The target is a DUF5018 domain-containing protein from Echinicola.

Target sequence: MLLSACLQSGLEELPAFEEADITNFRFEYRWINEEGNYPQLNVQGLETLTEVDATSGTVTCVVKVPNASQDFPESIRSQVALSELVGFADISNASTIQPTDGAPVLGQLADFSQGPYEYEITAANGNKKVWILEIAGFEK

Starting nanobody, numbered sequentially along its chain: QVQLQESGGGLVQPGGSLRLSCAASGTISSLYILGWYRQAPGKERELVASISRKGYTLYAESVEGRFTISRDNVKNTLYLQMNSLKPEDTAMYYCRDFRTKSWGQGTQVTVSS

Modelled complex:
């Protein structure tokens, strides 16, 4: 087994992954509940239709705000907008993702109401691929 | 490059049903996610149903359980089956191709007693 022997000397390195793909994209709405002594962060995941086209490097999403519930009341649901979301990408193993051309930073509150957006994926082996994200529709 | 043409609208009584169709022509390889929008007088256009090329669907809360979106990728036609129609469903209905951002001309649905 070549892999178990390589780590000791550095003479044979593990293969680096070549893929630089986005495989999914997800969104959350977050709000602060100030009841009580300390603010509490609340999170509601949104539903999506997502189509990924690896040939063109495009991800197209239609985003749905889930129906109101006990933990997601209508008074909060009515405030959800593309301008105030947190976005997440599922990407190839051991790759990284970077926003380019002013695209929203993932993992933090950002404005997704414009677009399309450009993200660069860097594979473990250094391969790079530019991906376009478009949020094409918004259902409440 | 994609042209969309809606049909199937009309006047119907509350509780009735209609089936809308949207025929697509032009650059067919560009069809991806499709959707139905509606616009009532004095209101903003709203997305009521969407469907991916693979057939996954999302619905606005106001129509869920009553409307069914479907597509025929061989005929390049989008459908909206509307059941249990209510007066608030009265609107001009438009289909949209989300990749090319194309709109159809619209078809009027009127639900009135």
């Amino acid at each position: 087994m070549l892999l178990s022997a390589c780590l000791q000397s550095g003479l044979e390195e593990l293969p680096a992954f070549e893929e630089a793909d986005i495989t999914n994209f997800r969104f959350e709405y977050r709000w602060i509940n100030e009841e009580g002594n300390y603010p509490q962060l609340n999170v509601q995941g949104l539903e999506t239709l997502t189509e990924v086209d690896a040939t063109s490097g495009t991800v197209t999403c239609v985003v749905k705000v889930p129906n109101a519930s006990q933990d997601f009341p209508e008074s909060i649901r009515s405030q959800v907008a593309l301008s105030e979301l947190v976005g997440f990408a599922d990407i190839s193993n051991a790759s990284t993702i970077q926003p380019t051309d002013g695209a929203p930073v993932l993992g933090q509150l950002a404005d997704f109401s414009q677009g399309p957006y450009e993200y660069e994926i860097t594979a473990a082996n250094g391969n790079k691929k530019v991906w376009i994200l478009e949020i094409a529709g918004f259902e409440k | 490059q994609v042209q969309l043409q809606e049909s199937g609208g009309g006047l119907v009584q509350p509780g009735g049903s209609l089936r809308l169709s949207c025929a697509a022509s032009g650059t067919i390889s560009s069809l991806y996610i499709l959707g139905w929008y509606r616009q009532a007088p004095g209101k903003e256009r709203e997305l009521v149903a969407s469907i991916s090329r693979k057939g996954y669907t999302l619905y606005a809360e106001s129509v869920e359980g009553r409307f069914t979106i479907s597509r025929d990728n061989v005929k390049n036609t989008l459908y909206l089956q509307m059941n249990s129609l209510k007066p608030e469903d009265t609107a001009m209905y438009y289909c949209r191709d989300f990749r090319t951002k194309s709109w159809g001309q619209g078809t009027q649905v009127t639900v009135s007693s």

Every structure and binding outcome here is a computed prediction, and none was measured.

Problem: Taking the starting nanobody as the template, assess whether editing leucine 58 to threonine and phenylalanine 98 to leucine is likely to gain or lose affinity.

Solution: Likely to lose a great deal, with no reliable binding pose. Leu58 in CDR2 lay against target Glu47, Thr48, Leu49 and Lys64, while Phe98 in CDR3 covered target Val62 and Ala136. Both replacements offer less nonpolar surface, which may explain the loss.

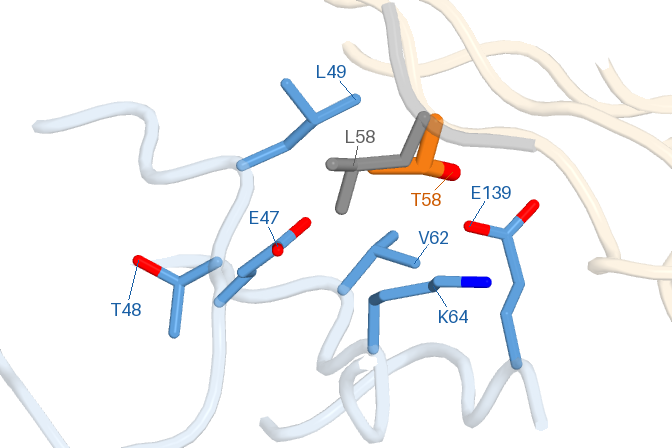
Leucine 58 to threonine, laid onto the template's pose near target Leu49 and Lys64, with the old side chain gray, the new orange and target residues blue. Here and below, any dashes link polar atoms that lie close in one sampled model; the discussion ignores those that don't recur across predictions.

Problem: Serine 50 to leucine and arginine 99 to histidine: good idea or bad for binding?

Solution: Neither, really; predicted binding holds steady and the template stays. In CDR2, position 50 trades hydrogen bonds to target Glu139 for packing on target Leu49 and Val62. In CDR3, position 99 loses its salt bridge to target Asp53. The pose shifts and framework Tyr37 picks up the Glu139 bond, so gains and losses may cancel.

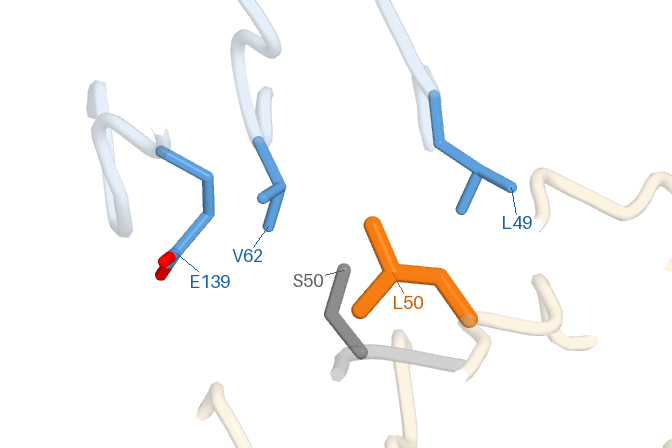
Serine 50 to leucine, with target Leu49, Val62 and Glu139.

Problem: Categorise tyrosine 32 to lysine, arginine 53 to asparagine, leucine 58 to lysine and arginine 99 to lysine, together, as affinity-enhancing, reducing or neutral.

Solution: Strongly affinity-reducing in the prediction, and no dependable complex emerges. Tyr32 in CDR1 packed on target Glu51 and Thr60, and Arg53 in CDR2 bonded to Glu51 through its backbone. Lys58 would bring positive charge beside target Leu49 and Lys64, a plausible cost, though four edits obscure the cause.

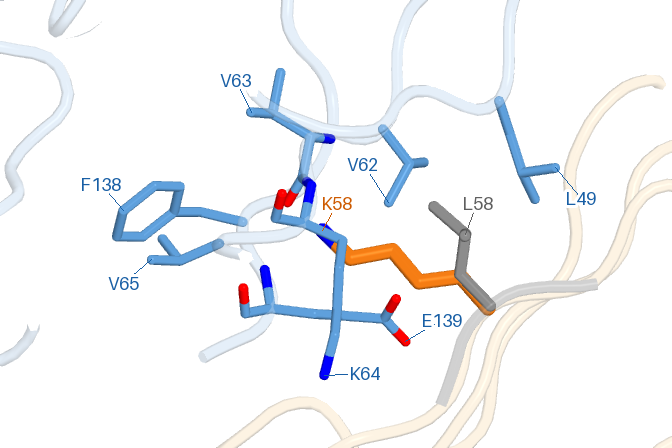
Leucine 58 to lysine, laid onto the template's pose near target Leu49, Val62 and Lys64.

Problem: Which way does affinity move with tyrosine 56 to arginine and phenylalanine 98 to serine?

Solution: Sharply downward, by prediction, leaving the pose uncertain. Tyr56 in CDR2 only grazed target Leu49, so the likelier cause is removing the ring that covered target Val62 and Ala136.

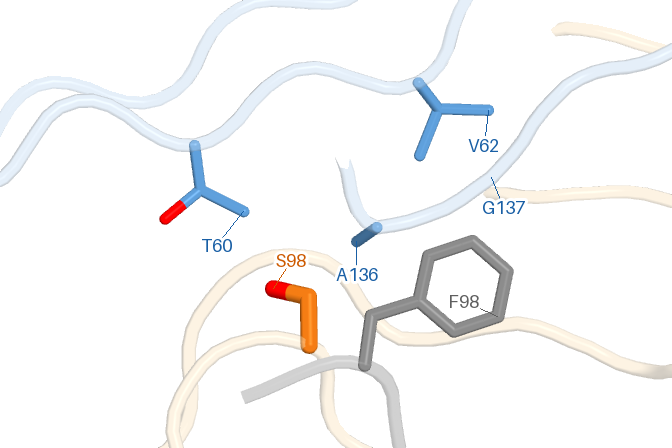
Phenylalanine 98 to serine, with target Val62 and Ala136.

Problem: Assess the likely effect on affinity of serine 52 to aspartate, tyrosine 56 to serine, phenylalanine 98 to tyrosine and threonine 100 to serine.

Solution: Likely a gain, and all four edits enter the template. Tyr98 keeps the aromatic cover on target Val62 and Ala136. In CDR2, position 52 stops packing on target Glu51 and, like position 56, just brushes target Leu49. Position 100 in CDR3 makes no lasting contact either way. These contacts do not explain the improvement.

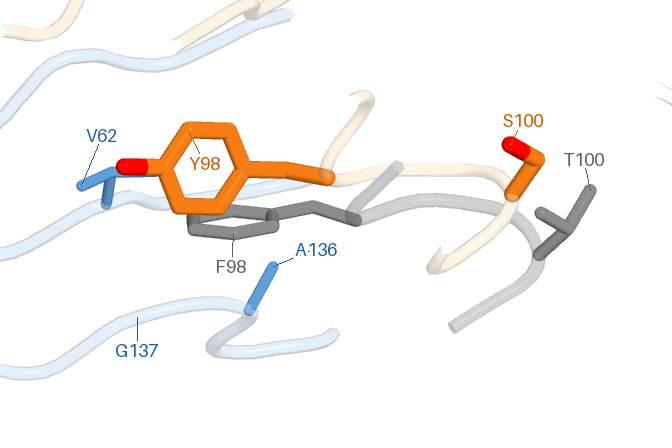
Phenylalanine 98 to tyrosine and threonine 100 to serine, with target Val62 and Ala136.

Problem: Isoleucine 33 to glutamine, aspartate 52 to serine, arginine 53 to asparagine and tyrosine 98 to leucine: good idea or bad?

Solution: Bad idea; predicted binding collapses, with no convincing pose. Ile33 in CDR1 rested on target Leu49, Glu51 and Val62. Making it polar while removing the ring at 98 probably strips cover from Val62. Positions 52 and 53 had little contact to lose.

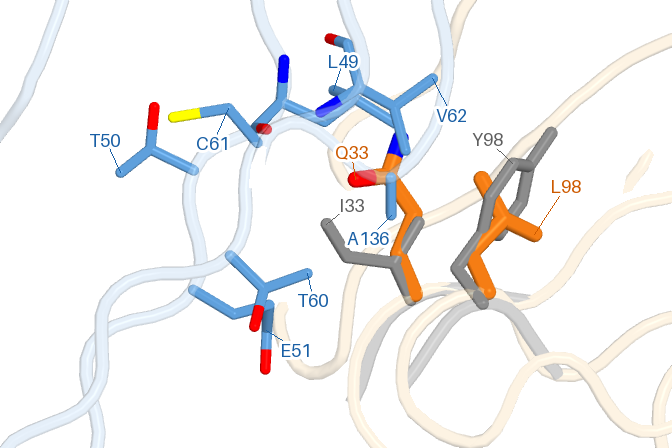
Isoleucine 33 to glutamine and tyrosine 98 to leucine, laid onto the template's pose near target Leu49, Val62 and Ala136.

Problem: Categorise the effect on affinity of isoleucine 33 to serine with tyrosine 98 to serine.

Solution: Predicted to be severely affinity-reducing, with no settled pose. This round changes only two residues, both of which packed on target Val62. Small, polar serines presumably leave that hydrophobic patch bare.

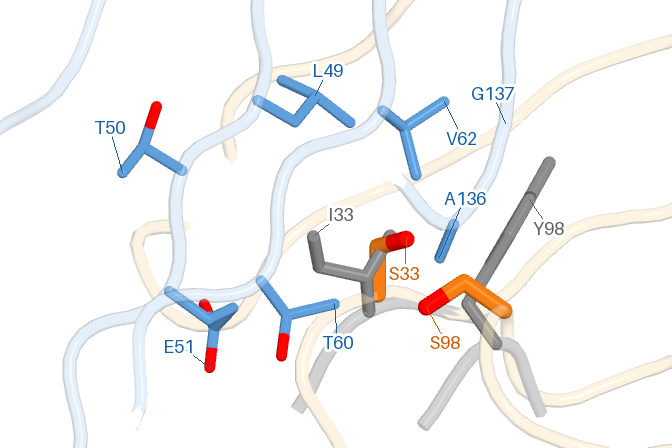
Isoleucine 33 to serine and tyrosine 98 to serine, laid onto the template's pose around target Val62.

Problem: Where does affinity go with isoleucine 51 to valine, aspartate 52 to tyrosine, arginine 53 to proline and leucine 58 to valine?

Solution: Far downward in the model, which cannot place the nanobody reliably. Of these CDR2 residues, only Leu58 packed firmly, on target Leu49, Val62 and Lys64. Valine may fall short there, while proline and a bulky tyrosine could distort the loop.

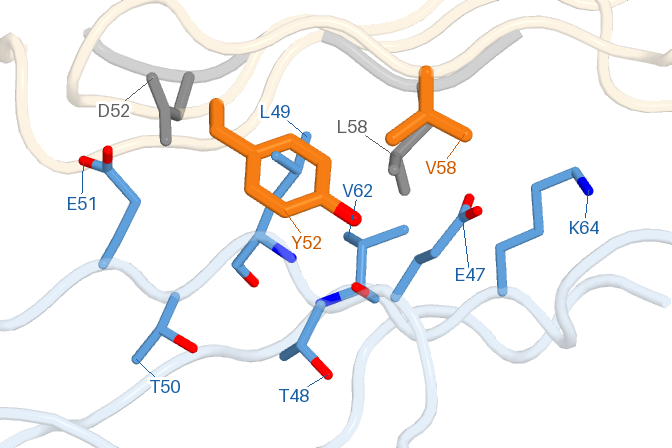
Leucine 58 to valine and aspartate 52 to tyrosine, laid onto the template's pose near target Leu49, Glu51 and Lys64.

Problem: Assess whether editing isoleucine 33, arginine 53 and leucine 58 each to asparagine, plus tyrosine 98 to phenylalanine, is likely to gain or lose affinity.

Solution: Likely to lose heavily, without a credible pose. A ring remains at 98, but Ile33 and Leu58 both contacted target Leu49 and Val62, and polar amides probably suit that surface poorly.

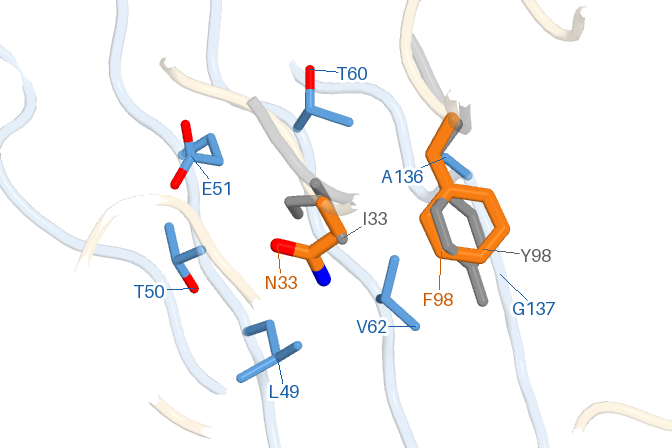
Isoleucine 33 to asparagine and tyrosine 98 to phenylalanine, laid onto the template's pose near target Leu49, Val62 and Ala136.

Problem: Tyrosine 32 to lysine and aspartate 52 to asparagine: good idea or bad?

Solution: Good idea; predicted affinity rises and both edits join the template. Lys32 still packs on target Glu51 and adds a salt bridge to target Asp53, while Asn52 settles on target Leu49 and hydrogen-bonds to the backbone of target Thr50. Both make the binder less negative beside an acidic patch, which may help.

Framework Glu61 also pairs with target Lys64, though it nears target Glu47. Binder Arg99 and Lys101 lose their salt bridges to target Asp53 and Glu134. Lys32 appeared in an earlier losing round, so a group's result need not condemn each member.

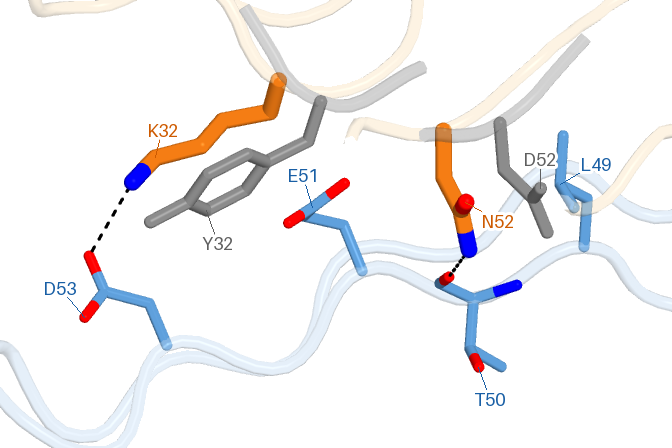
Tyrosine 32 to lysine and aspartate 52 to asparagine, with target Leu49, Thr50, Glu51 and Asp53.

Problem: Categorise the combination of isoleucine 33 to glutamate, serine 50 to isoleucine, arginine 53 to glutamine and tyrosine 98 to histidine.

Solution: Greatly affinity-reducing, as modelled. Glu33 replaces broad packing with a negative charge close to target Glu51. Gln53 scarcely reaches Glu51, His98 leaves target Val62, and the Lys32 salt bridge and Asn52 hydrogen bond disappear. New packing by Ile50 on target Leu49 and Glu139 apparently cannot compensate.

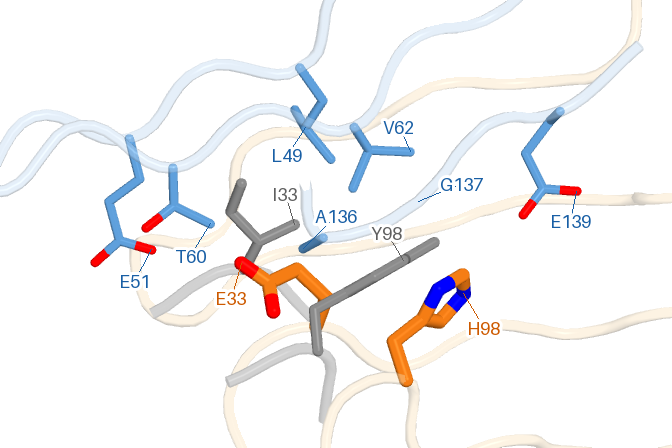
Isoleucine 33 to glutamate and tyrosine 98 to histidine, with target Glu51, Val62 and Ala136.

Problem: Which way does affinity move with arginine 53 to asparagine and threonine 57 to leucine?

Solution: Downward, by prediction. Asn53 keeps the backbone hydrogen bond to target Glu51 but loses arginine's packing and positive charge there, which may be the cost. Position 57 in CDR2 only skims target Leu49 before and after.

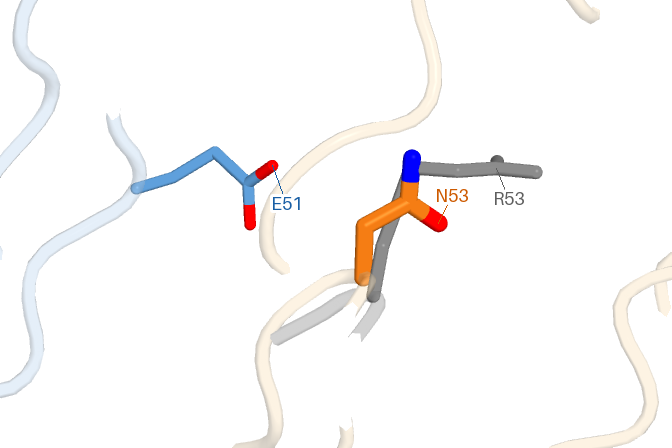
Arginine 53 to asparagine, with target Glu51.

Problem: Assess the likely effect on affinity of leucine 58 to isoleucine and tyrosine 98 to phenylalanine.

Solution: Likely a loss. Ile58 keeps target Glu47, Leu49 and Lys64 and adds Thr48, while Phe98 still covers target Val62 and Ala136. The contacts offer no explanation; leucine's shape or tyrosine's hydroxyl may matter.

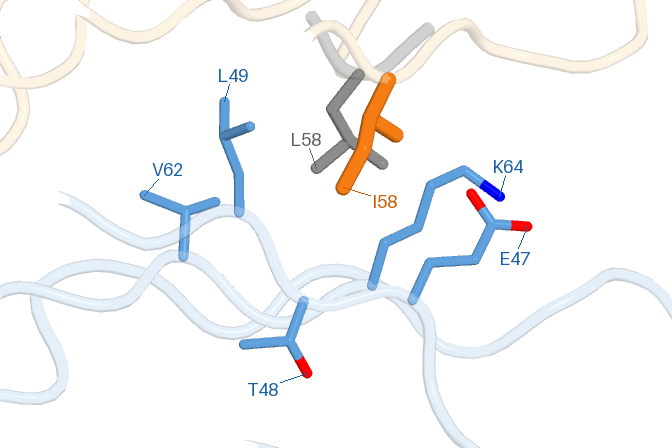
Leucine 58 to isoleucine, with target Glu47, Thr48, Leu49 and Lys64.

Problem: Asparagine 52 to serine and tyrosine 98 to phenylalanine: good idea or bad?

Solution: Bad idea; predicted binding drops steeply. Phe98 retains its packing and adds target Gly137. Ser52 packs on target Leu49 and Glu51 but lacks the bond to the target's Thr50 backbone. The previous round also carried Phe98 and fell less, which suggests that this bond matters.

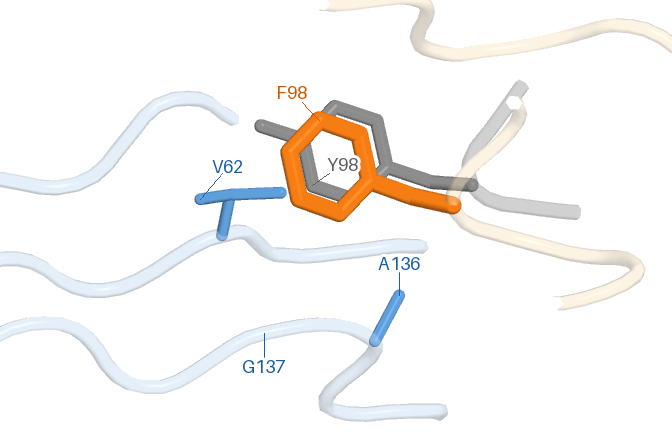
Tyrosine 98 to phenylalanine, with target Val62, Ala136 and Gly137.

Problem: Categorise serine 50 to lysine, arginine 53 to isoleucine, serine 56 to aspartate and tyrosine 59 to methionine, all in CDR2.

Solution: Predicted to be strongly affinity-reducing. The nanobody adopts a different pose, with Lys50 forming a salt bridge to target Glu134 and Asp56 resting on target Ala136. Position 53 loses target Glu51, and position 59 its light touch on target Glu47 and Lys64. Lysine may fit poorly where serine faced target Leu49 and Val62.

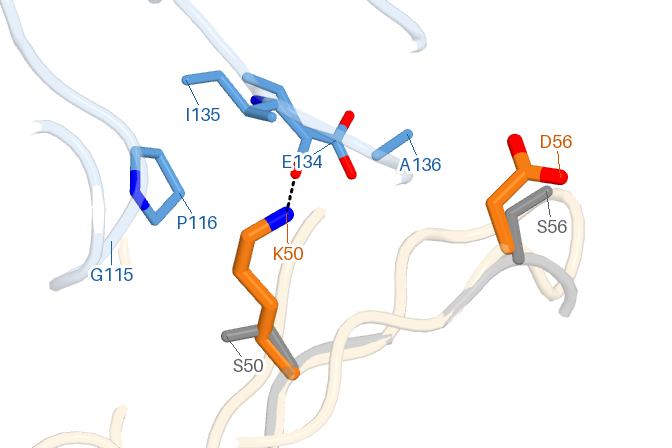
Serine 50 to lysine and serine 56 to aspartate near target Glu134 and Ala136, with the template laid onto the variant's pose.

Problem: Where does affinity go with isoleucine 51 to leucine and asparagine 52 to glycine?

Solution: Steeply downward in the prediction, with no trustworthy pose. Ile51 hardly met target Leu49, whereas Asn52 packed on it and bonded to target Thr50. Glycine has no side chain for either job and may loosen CDR2.

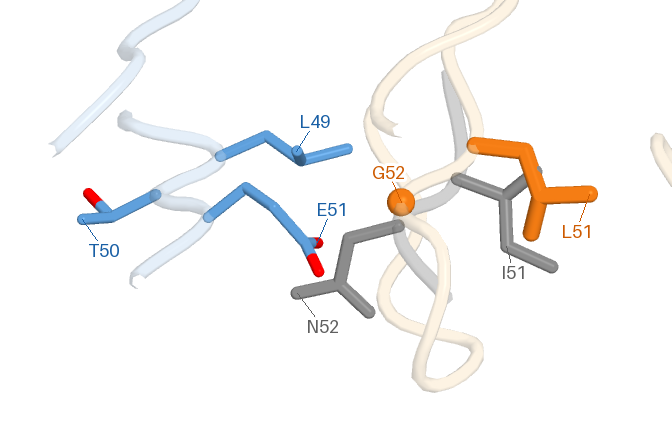
Asparagine 52 to glycine and isoleucine 51 to leucine, with target Leu49, Thr50 and Glu51.

Problem: Assess whether serine 30 to aspartate with serine 50 to alanine is likely to gain or lose affinity.

Solution: Likely to gain, and both edits are kept. Position 30 in CDR1 has no stable target contact before or after. Ser50 lightly touched target Leu49 and Val62, and Ala50 grazes only Leu49. Shedding a hydroxyl near nonpolar residues could help, but the contacts reveal no clear cause.

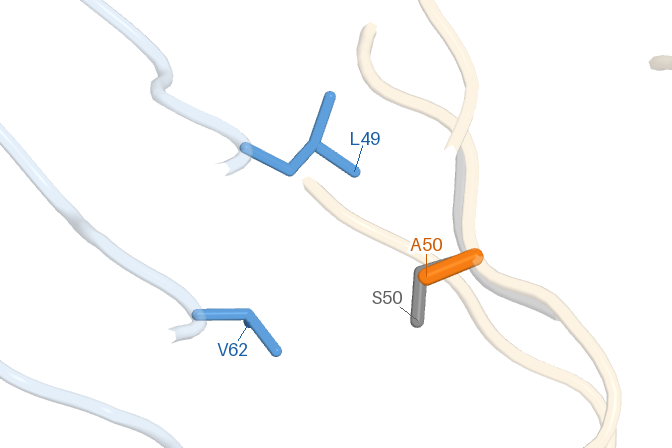
Serine 50 to alanine, with target Leu49 and Val62.

This variant is the best overall, with a confidently modelled interface and far better predicted binding than the start.

Final sequence: QVQLQESGGGLVQPGGSLRLSCAASGTISDLKILGWYRQAPGKERELVAAINRKGSTLYAESVEGRFTISRDNVKNTLYLQMNSLKPEDTAMYYCRDYRSKSWGQGTQVTVSS

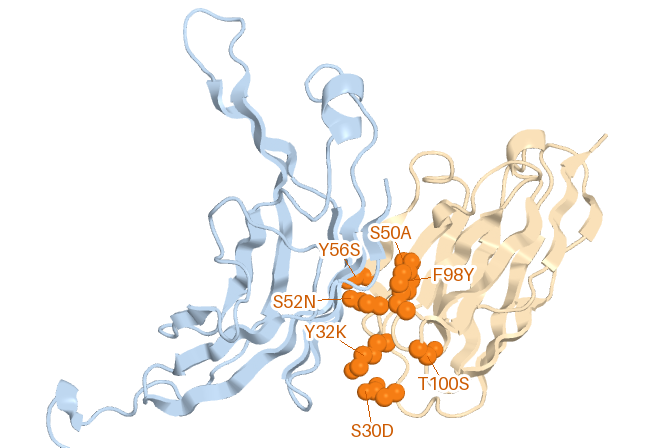
The final complex, with the target pale blue, the binder pale orange and side chains that differ from the start as orange spheres.

The predictions favor nonpolar cover for the target's strand residues Leu49 and Val62 and nearby Ala136, supplied by binder Ile33, Leu58 and an aromatic ring at 98, preferably tyrosine. Along the target's Thr50, Glu51 and Asp53, they favor lysine at 32 for a salt bridge, asparagine at 52 for a bond to the backbone, and arginine at 53. The framework contributes too, with Tyr37 and Leu47 meeting target Glu139, and Glu61 meeting target Lys64 and Asn67. Alanine suits position 50, although leucine was tolerated in one pairing.

Most edits came in groups, so individual effects remain inferences. The patterns to avoid are polar or charged side chains at 33 and 58, anything smaller than a phenyl ring at 98, negative charge beside target Glu51, and loss of the Asn52 hydrogen bond.